Side-chain replacements in a nanobody designed against a DUF6522 family protein

The target, a DUF6522 family protein from Roseobacteraceae or possibly one domain of it: MKLSLANGQVTVDGADLAPLLAMEPDGLRRKMRDGDVRILSETGEGDDAGRQRVTFWTKQWRVRLTCDAEGVVVKQSRARIGP

The starting nanobody: QVQLAESGGGLVQPGGSLRLSCSASGGISRFRYVGWYRQAPGKQRELVASIFRANLILTNYADSVKGRFTISRDNVEKRVYLEMNNLKPEDTAVYYCNAFRGGTDYWGQGTQVTVSS

Predicted structure:
């Protein structure tokens, strides 16, 4: 999976992201619109310089994607955080 | 109070291209969610594409337009665009810009796109 990076901005297609959050693309679109998905973007430091990590939270899941400077996802993880 | 305005519709031959533009009074940049919807006569309004901006940009497309349409956001012109390529007769519809904020949908008046030979 590759994210698009331009001017420090990550762009992702909902069809690619939604399965990682155990959702349908239209469901993810609605949850994002309604503010029901929290998002954190972090720039890597030290040994992770040049990488970005993006974290998504829903009520049930935390998903983390780490990508390199070209936008290639090099790590992903999903943890259950609610019922 | 908020008014959305669409432009760029018209008549085009199959295979042609159009670019729709959406602006808002007070600036479209105030909206994290902007979508393009369309409605053909006798059909329900359907989502064509949407763009959501937060710490990342999330785009979504209807299956029928994937690979042919591109939604984008331009901070310089403060507009949201729908670039439509390889247009087909089934793309004929009124296209509406939608923005969503604070639980409220805002809609433009629509712009007609007609694809006919």
């Amino acid at each position: 999976m590759k994210l698009s990076l331009a001017n420090g901005q990550v762009t992702v297609d909902g069809a690619d992201l939604a399965p990682l959050l155990a959702m349908e693309p239209d469901g993810l679109r609605r949850k994002m619109r309604d503010g029901d998905v929290r998002i954190l973007s972090e720039t890597g430091e030290g040994d992770d310089a040049g990488r970005q990590r993006v974290t998504f939270w829903t009520k049930q899941w935390r998903v983390r994607l780490t990508c390199d400077a070209e936008g290639v996802v090099v790590k992903q993880s999903r943890a259950r955080i609610g019922p | 109070q908020v008014q959305l305005a669409e432009s760029g519709g018209g008549l085009v031959q199959p295979g042609g291209s159009l670019r729709l533009s959406c602006s808002a009074s007070g600036g479209i940049s105030r909206f994290r969610y902007v979508g393009w919807y369309r409605q053909a006569p006798g059909k329900q309004r359907e989502l064509v594409a949407s763009i959501f901006r937060a710490n990342l940009i999330l785009t979504n497309y209807a299956d029928s337009v994937k690979g042919r349409f591109t939604i984008s956001r331009d901070n310089v012109e403060k507009r949201v665009y729908l670039e439509m390529n390889n247009l087909k007769p089934e793309d004929t519809a009124v296209y509406y810009c939608n923005a969503f904020r604070g639980g409220t949908d805002y809609w433009g008046q629509g712009t007609q796109v007609t694809v006919s030979s």

The nanobody's CDR2 lies along the target strand Q9 to D13, with binder I57 and T59 hydrogen-bonding to the backbone of target V10, V12 and G14. Beside this strand, CDR2 side chains meet a hydrophobic patch that includes target V10, V12, M32, I39 and F56. Nearby, a target helix presents R29 to binder Y33, L47 and N60, and R33 to binder Y33, F52 and F100.

Every structure and effect described here comes from computation, not measurement. Numbering runs sequentially along each chain, with no antibody scheme. Each candidate makes one replacement in the reference, the best design so far, and is compared with it.

The first candidate is N55A, in CDR2, where the asparagine hydrogen-bonds to the backbone of target I39. Predicted binding holds steady, and the reference stays. Alanine gives up the bond and rests against target I39 and L40, so the bond seems dispensable, or else the new packing offsets its loss.

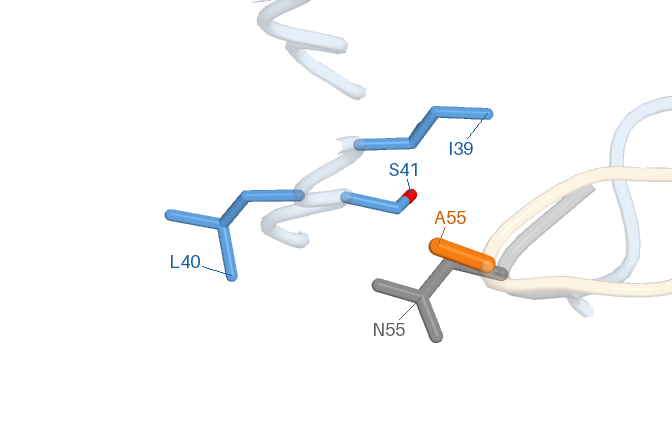
N55A beside target I39, L40 and S41, with the old side chain gray, the new one orange and target residues blue, as in all the close-ups. Dashes in these pictures mark polar contacts in a single prediction; the discussion ignores those that don't recur across predictions.

A54L enlarges the neighboring CDR2 residue, which only grazes target Q9 and I39. The computed change in binding is negligible. Leucine makes the same glancing contacts, while binder L56 loses touch with target V12. Extra bulk at the rim apparently finds nothing to fill.

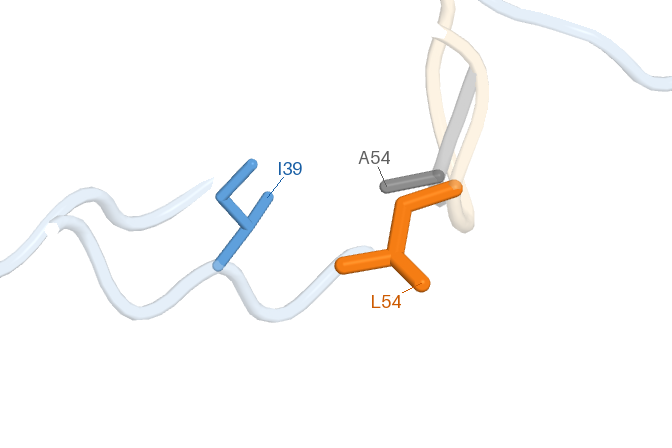
A54L near target I39.

L56R replaces a CDR2 leucine that sits among target V10, V12, I39 and F56. Here the prediction is that binding worsens sharply. The complex cannot be placed reliably, so its contacts are unknown. A likely cause is the cost of putting a long, charged side chain among nonpolar groups that cannot replace its water.

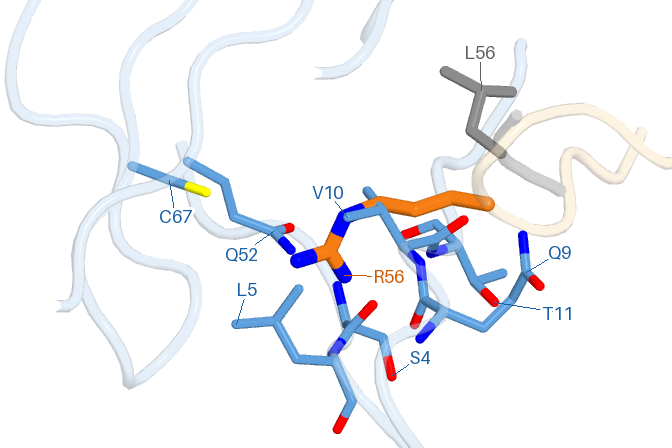
L56R laid onto the earlier design's pose, with target residues including Q9, V10, T11 and Q52.

A54Y puts an aromatic ring in place of the alanine that skims target Q9 and I39. This candidate is modelled as comparable to the reference. Tyrosine does lean on I39, but binder F52 loses target R33 and binder L56 loses target V12. The gain and losses may cancel, and A54 stays.

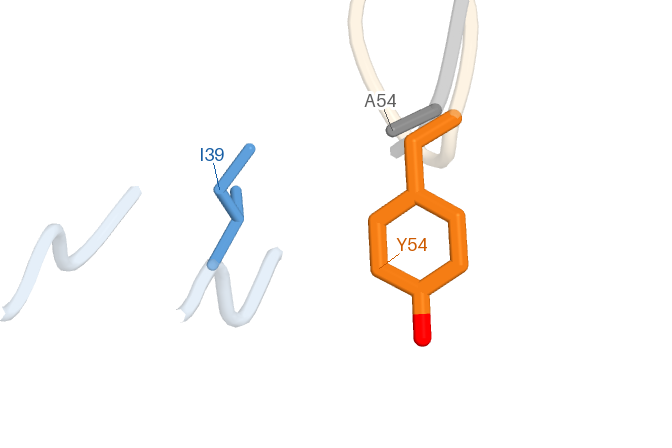
A54Y beside target I39.

L58F alters the CDR2 leucine that touches target V12, G14, L28 and M32. Predicted binding stays level. The ring keeps V12 and M32 and trades the others for L17, I39 and F56, while binder L56 picks up target V54. The patch seems to accommodate a larger hydrophobic residue without rewarding it, so the replacement is set aside.

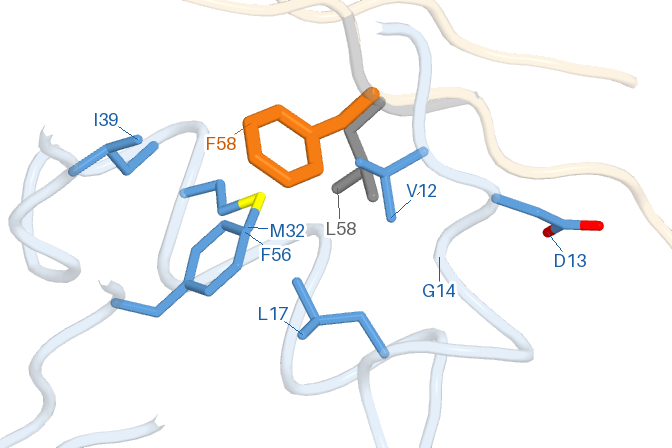
L58F among target V12, G14, L17, M32, I39 and F56.

F100G removes the CDR3 ring that lies against target R33. The result is a large decrease in computed binding. Glycine scarcely reaches R33, and binder F52 and N60 lose their contacts with target R33 and R29. Binder D105 gains a salt bridge to R33 and binder L56 reaches target V54, but these do not compensate. An aromatic face suits arginine's flat, charged end and the carbon chain behind it, and that support is probably what is missed.

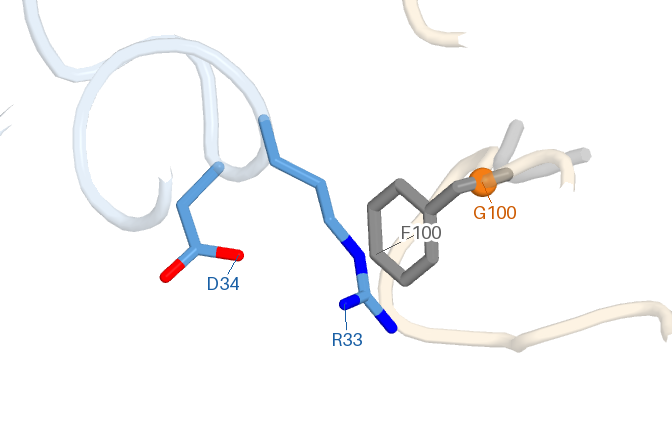
F100G beside target R33 and D34.

L56N swaps the leucine amid target V10, V12, I39 and F56 for a neutral, polar residue of similar size. Binding is predicted to worsen greatly. Asparagine keeps only I39, binder N55 loses its hydrogen bond to that residue, and binder F52 leaves target R33. New contacts from binder S50 to target R29 and binder D105 to R33 do not rescue it. Together with L56R, this suggests that the pocket disfavors polarity, charged or not.

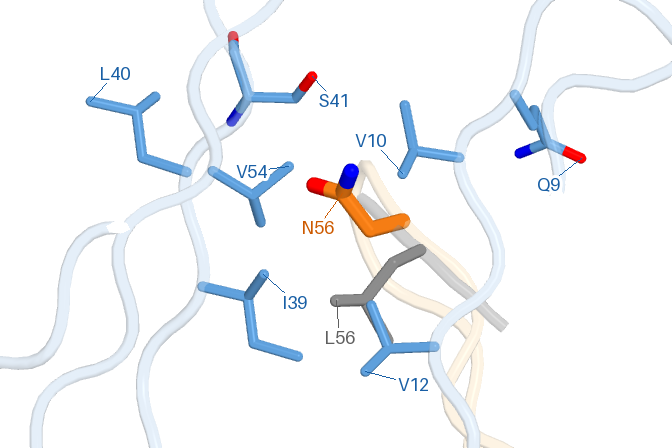
L56N among target V10, V12, I39 and V54.

F100D puts a negative charge in place of the ring on target R33. The candidate is expected to bind far more weakly than the reference, and it has no trustworthy pose. Aspartate might seem a natural partner for arginine, but it offers little packing surface, and neighboring target D34 could repel it.

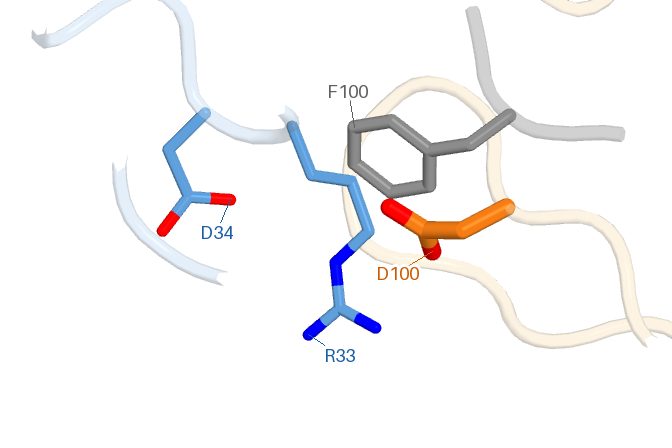
F100D beside target R33 and D34.

L56V shortens the leucine that contacts target V10, V12, I39 and F56. Predicted binding improves, and this candidate becomes the reference. Valine keeps V10, I39 and F56 and exchanges V12 for V54. Unlike arginine and asparagine, it keeps the pocket nonpolar. Its branch close to the backbone also favors an extended chain, which may help CDR2 lie along the target strand.

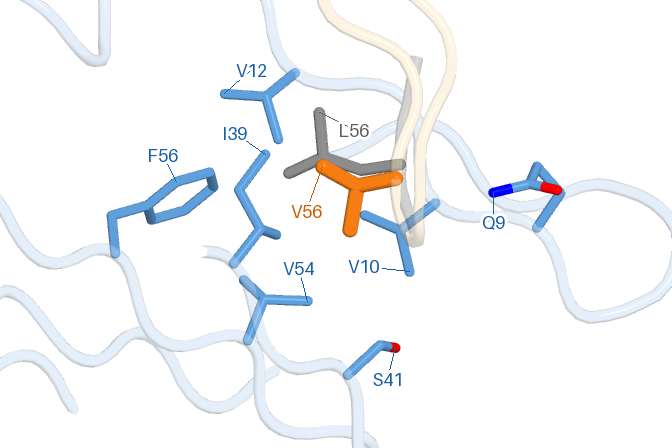
L56V among target V10, V12, I39, V54 and F56.

N55V, made with V56 in place, replaces an asparagine that now hydrogen-bonds to target Q9 through its own backbone, as well as to the backbone of target I39. Computed binding is essentially unchanged. Valine retains the Q9 bond and trades the other for packing against target I39, L40 and S41. As with alanine, nonpolar contact seems an even exchange, and N55 stays.

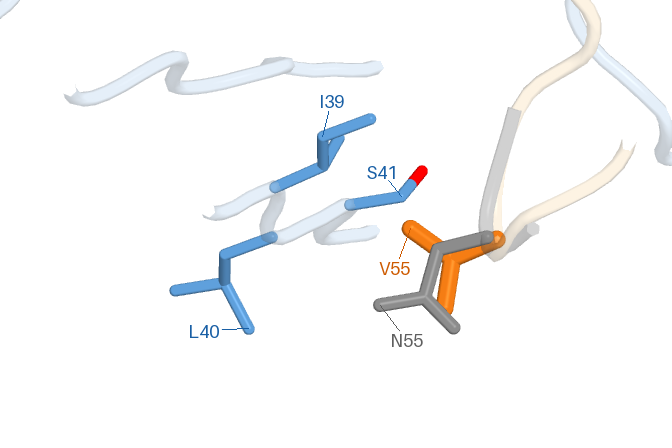
N55V beside target I39, L40 and S41.

S50P changes a serine at the start of CDR2 that just brushes target R29. In the prediction, binding worsens severely. Proline packs against R29, binder L58 exchanges target G14 for L17, and binder D105 pairs with target R33. However, binder Y33 loses both its hydrogen bond and its packing with R29. Proline lacks a backbone NH and restricts the chain, so it may distort the strand and disturb how the arginine is held.

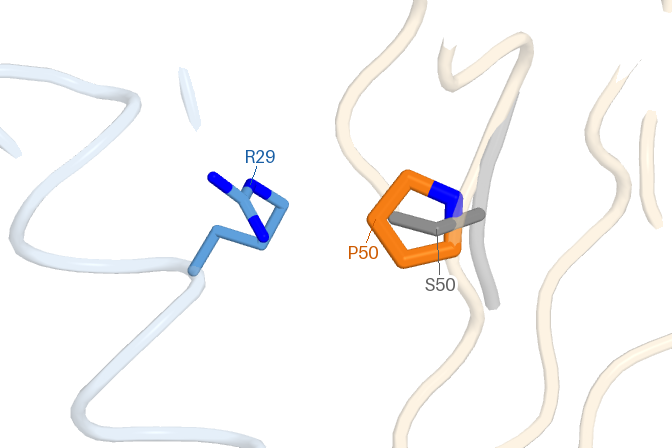
S50P beside target R29.

F100Q offers target R33 a flexible amide in place of the ring it rests on. This candidate is modelled as a weaker binder than the reference. Glutamine both touches R33 and hydrogen-bonds to it, while binder F52 loses that arginine. The retained packing may explain why the drop is smaller than with glycine or aspartate, but an exposed hydrogen bond appears a poor substitute for a ring.

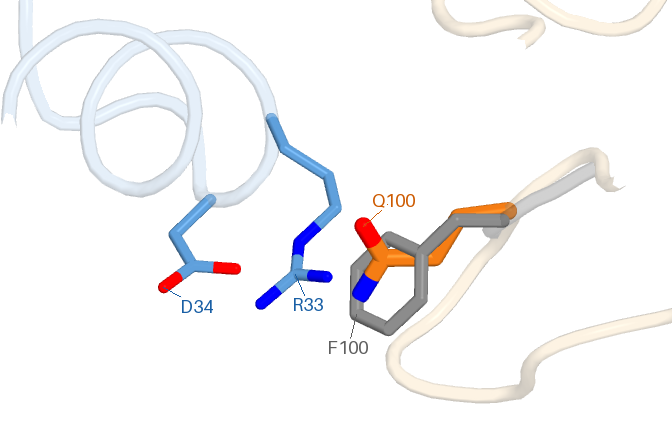
F100Q beside target R33 and D34.

F100Y adds a hydroxyl to the same ring on target R33. Predicted binding holds steady, and F100 stays. Tyrosine preserves the packing and adds a hydrogen bond to target D34, which may be worth little where water competes for it. Of the residues tried here, only the aromatic ones sustain predicted binding.

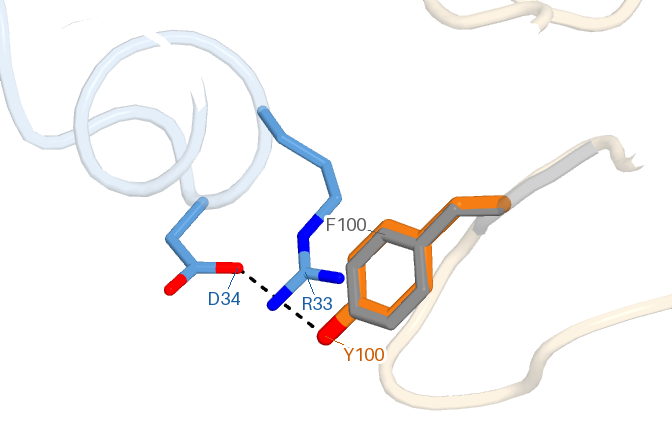
F100Y beside target R33 and D34.

L58V trims the leucine that lies against target V12, G14, L28 and M32. Computed binding increases, and the new reference carries L56V+L58V. Valine keeps only M32, while binder F52 gains target I39. The shorter contact list does not explain the gain. Since the larger phenylalanine was neutral, the benefit may come from valine's preference for strand geometry, between the backbone-pairing binder residues I57 and T59.

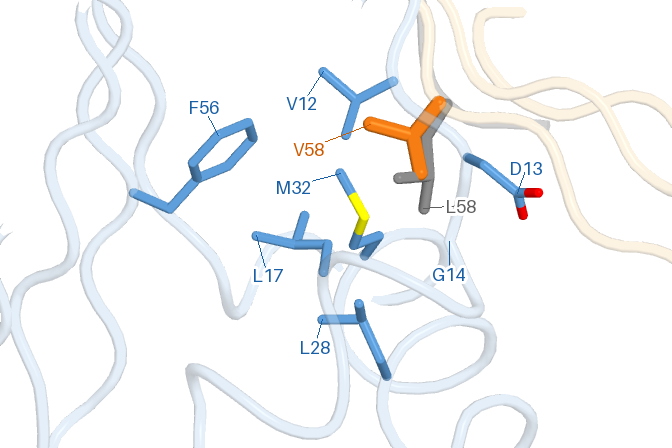
L58V with target V12, G14, L28, M32 and F56.

F52V shrinks the CDR2 ring that now contacts target M32 and I39. Binding is predicted to hold, leaving the reference unchanged. Valine keeps M32 and gives up I39. The ring's recently acquired contact thus seems to matter little, and it is unlikely to account for the gain from L58V.

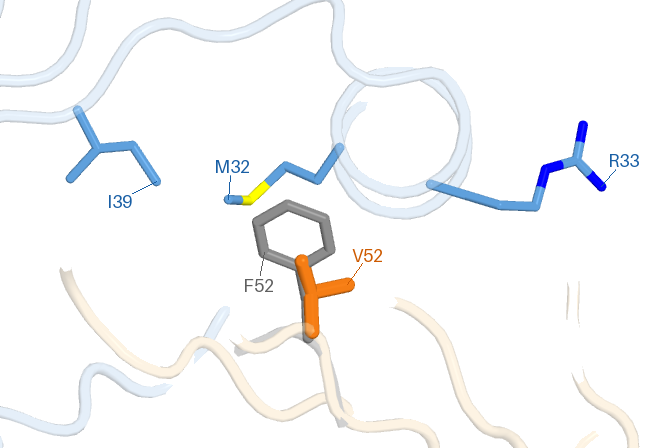
F52V near target M32, R33 and I39.

F31I changes a CDR1 residue that has no consistent contact with the target. The candidate is modelled as on par with the reference and is not kept. Isoleucine also stays clear of the target, which probably explains the indifference.

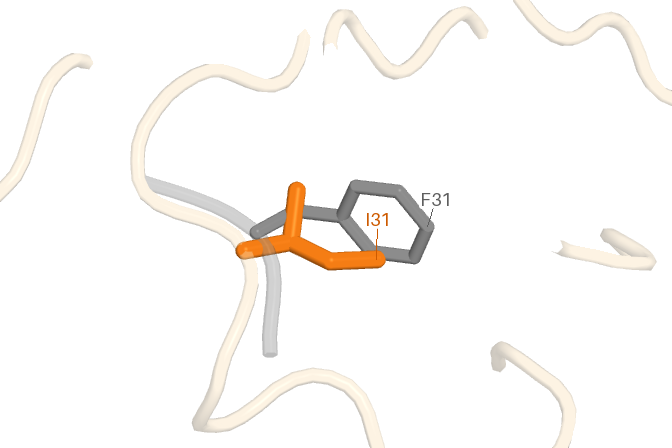
F31I, with no target residue close enough to be drawn.

R32K exchanges one positive side chain for another at a CDR1 position that also lacks a lasting target contact. Expected binding remains about the same, and R32 stays. Lysine preserves the charge and finds no steady partner either, so the interface has little reason to respond.

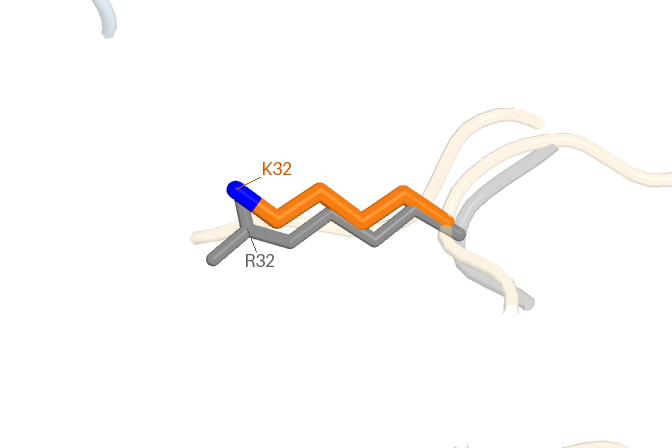
R32K, with no target residue near enough to be shown.

The best design overall carries L56V+L58V. Its predicted binding is far better than that of the starting nanobody, and its interface is modelled with confidence.

Its sequence: QVQLAESGGGLVQPGGSLRLSCSASGGISRFRYVGWYRQAPGKQRELVASIFRANVIVTNYADSVKGRFTISRDNVEKRVYLEMNNLKPEDTAVYYCNAFRGGTDYWGQGTQVTVSS

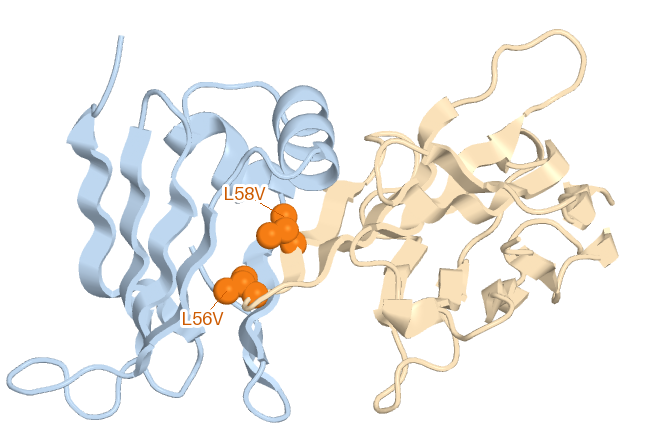
The whole final complex, with the target pale blue, the binder pale orange and the side chains that differ from the start as orange spheres.

For this target, the predictions favor a CDR2 that pairs with the target's strand and sets compact hydrophobic side chains into the adjoining patch. Binder I57 and T59, never varied here, supply the backbone bonds to target V10, V12 and G14. Position 56 does best with valine, which in the final design meets target V10, I39 and V54, and charged or polar residues are to be avoided there. Position 58 also favors valine, against target M32, over leucine or phenylalanine.

On the helix, the predictions favor phenylalanine or tyrosine at binder position 100 to cover target R33. Glutamine does worse, and glycine and aspartate much worse. Target R29 is held in the final design by hydrogen bonds from binder Y33 and Y37 and packing from Y33, L47 and N60, and proline at nearby position 50 is best avoided. Binder positions 31, 32, 52, 54 and 55 tolerate the replacements tried but gain nothing from them. Throughout, the shape and chemistry of a side chain are a better guide to predicted binding than how many target residues it touches.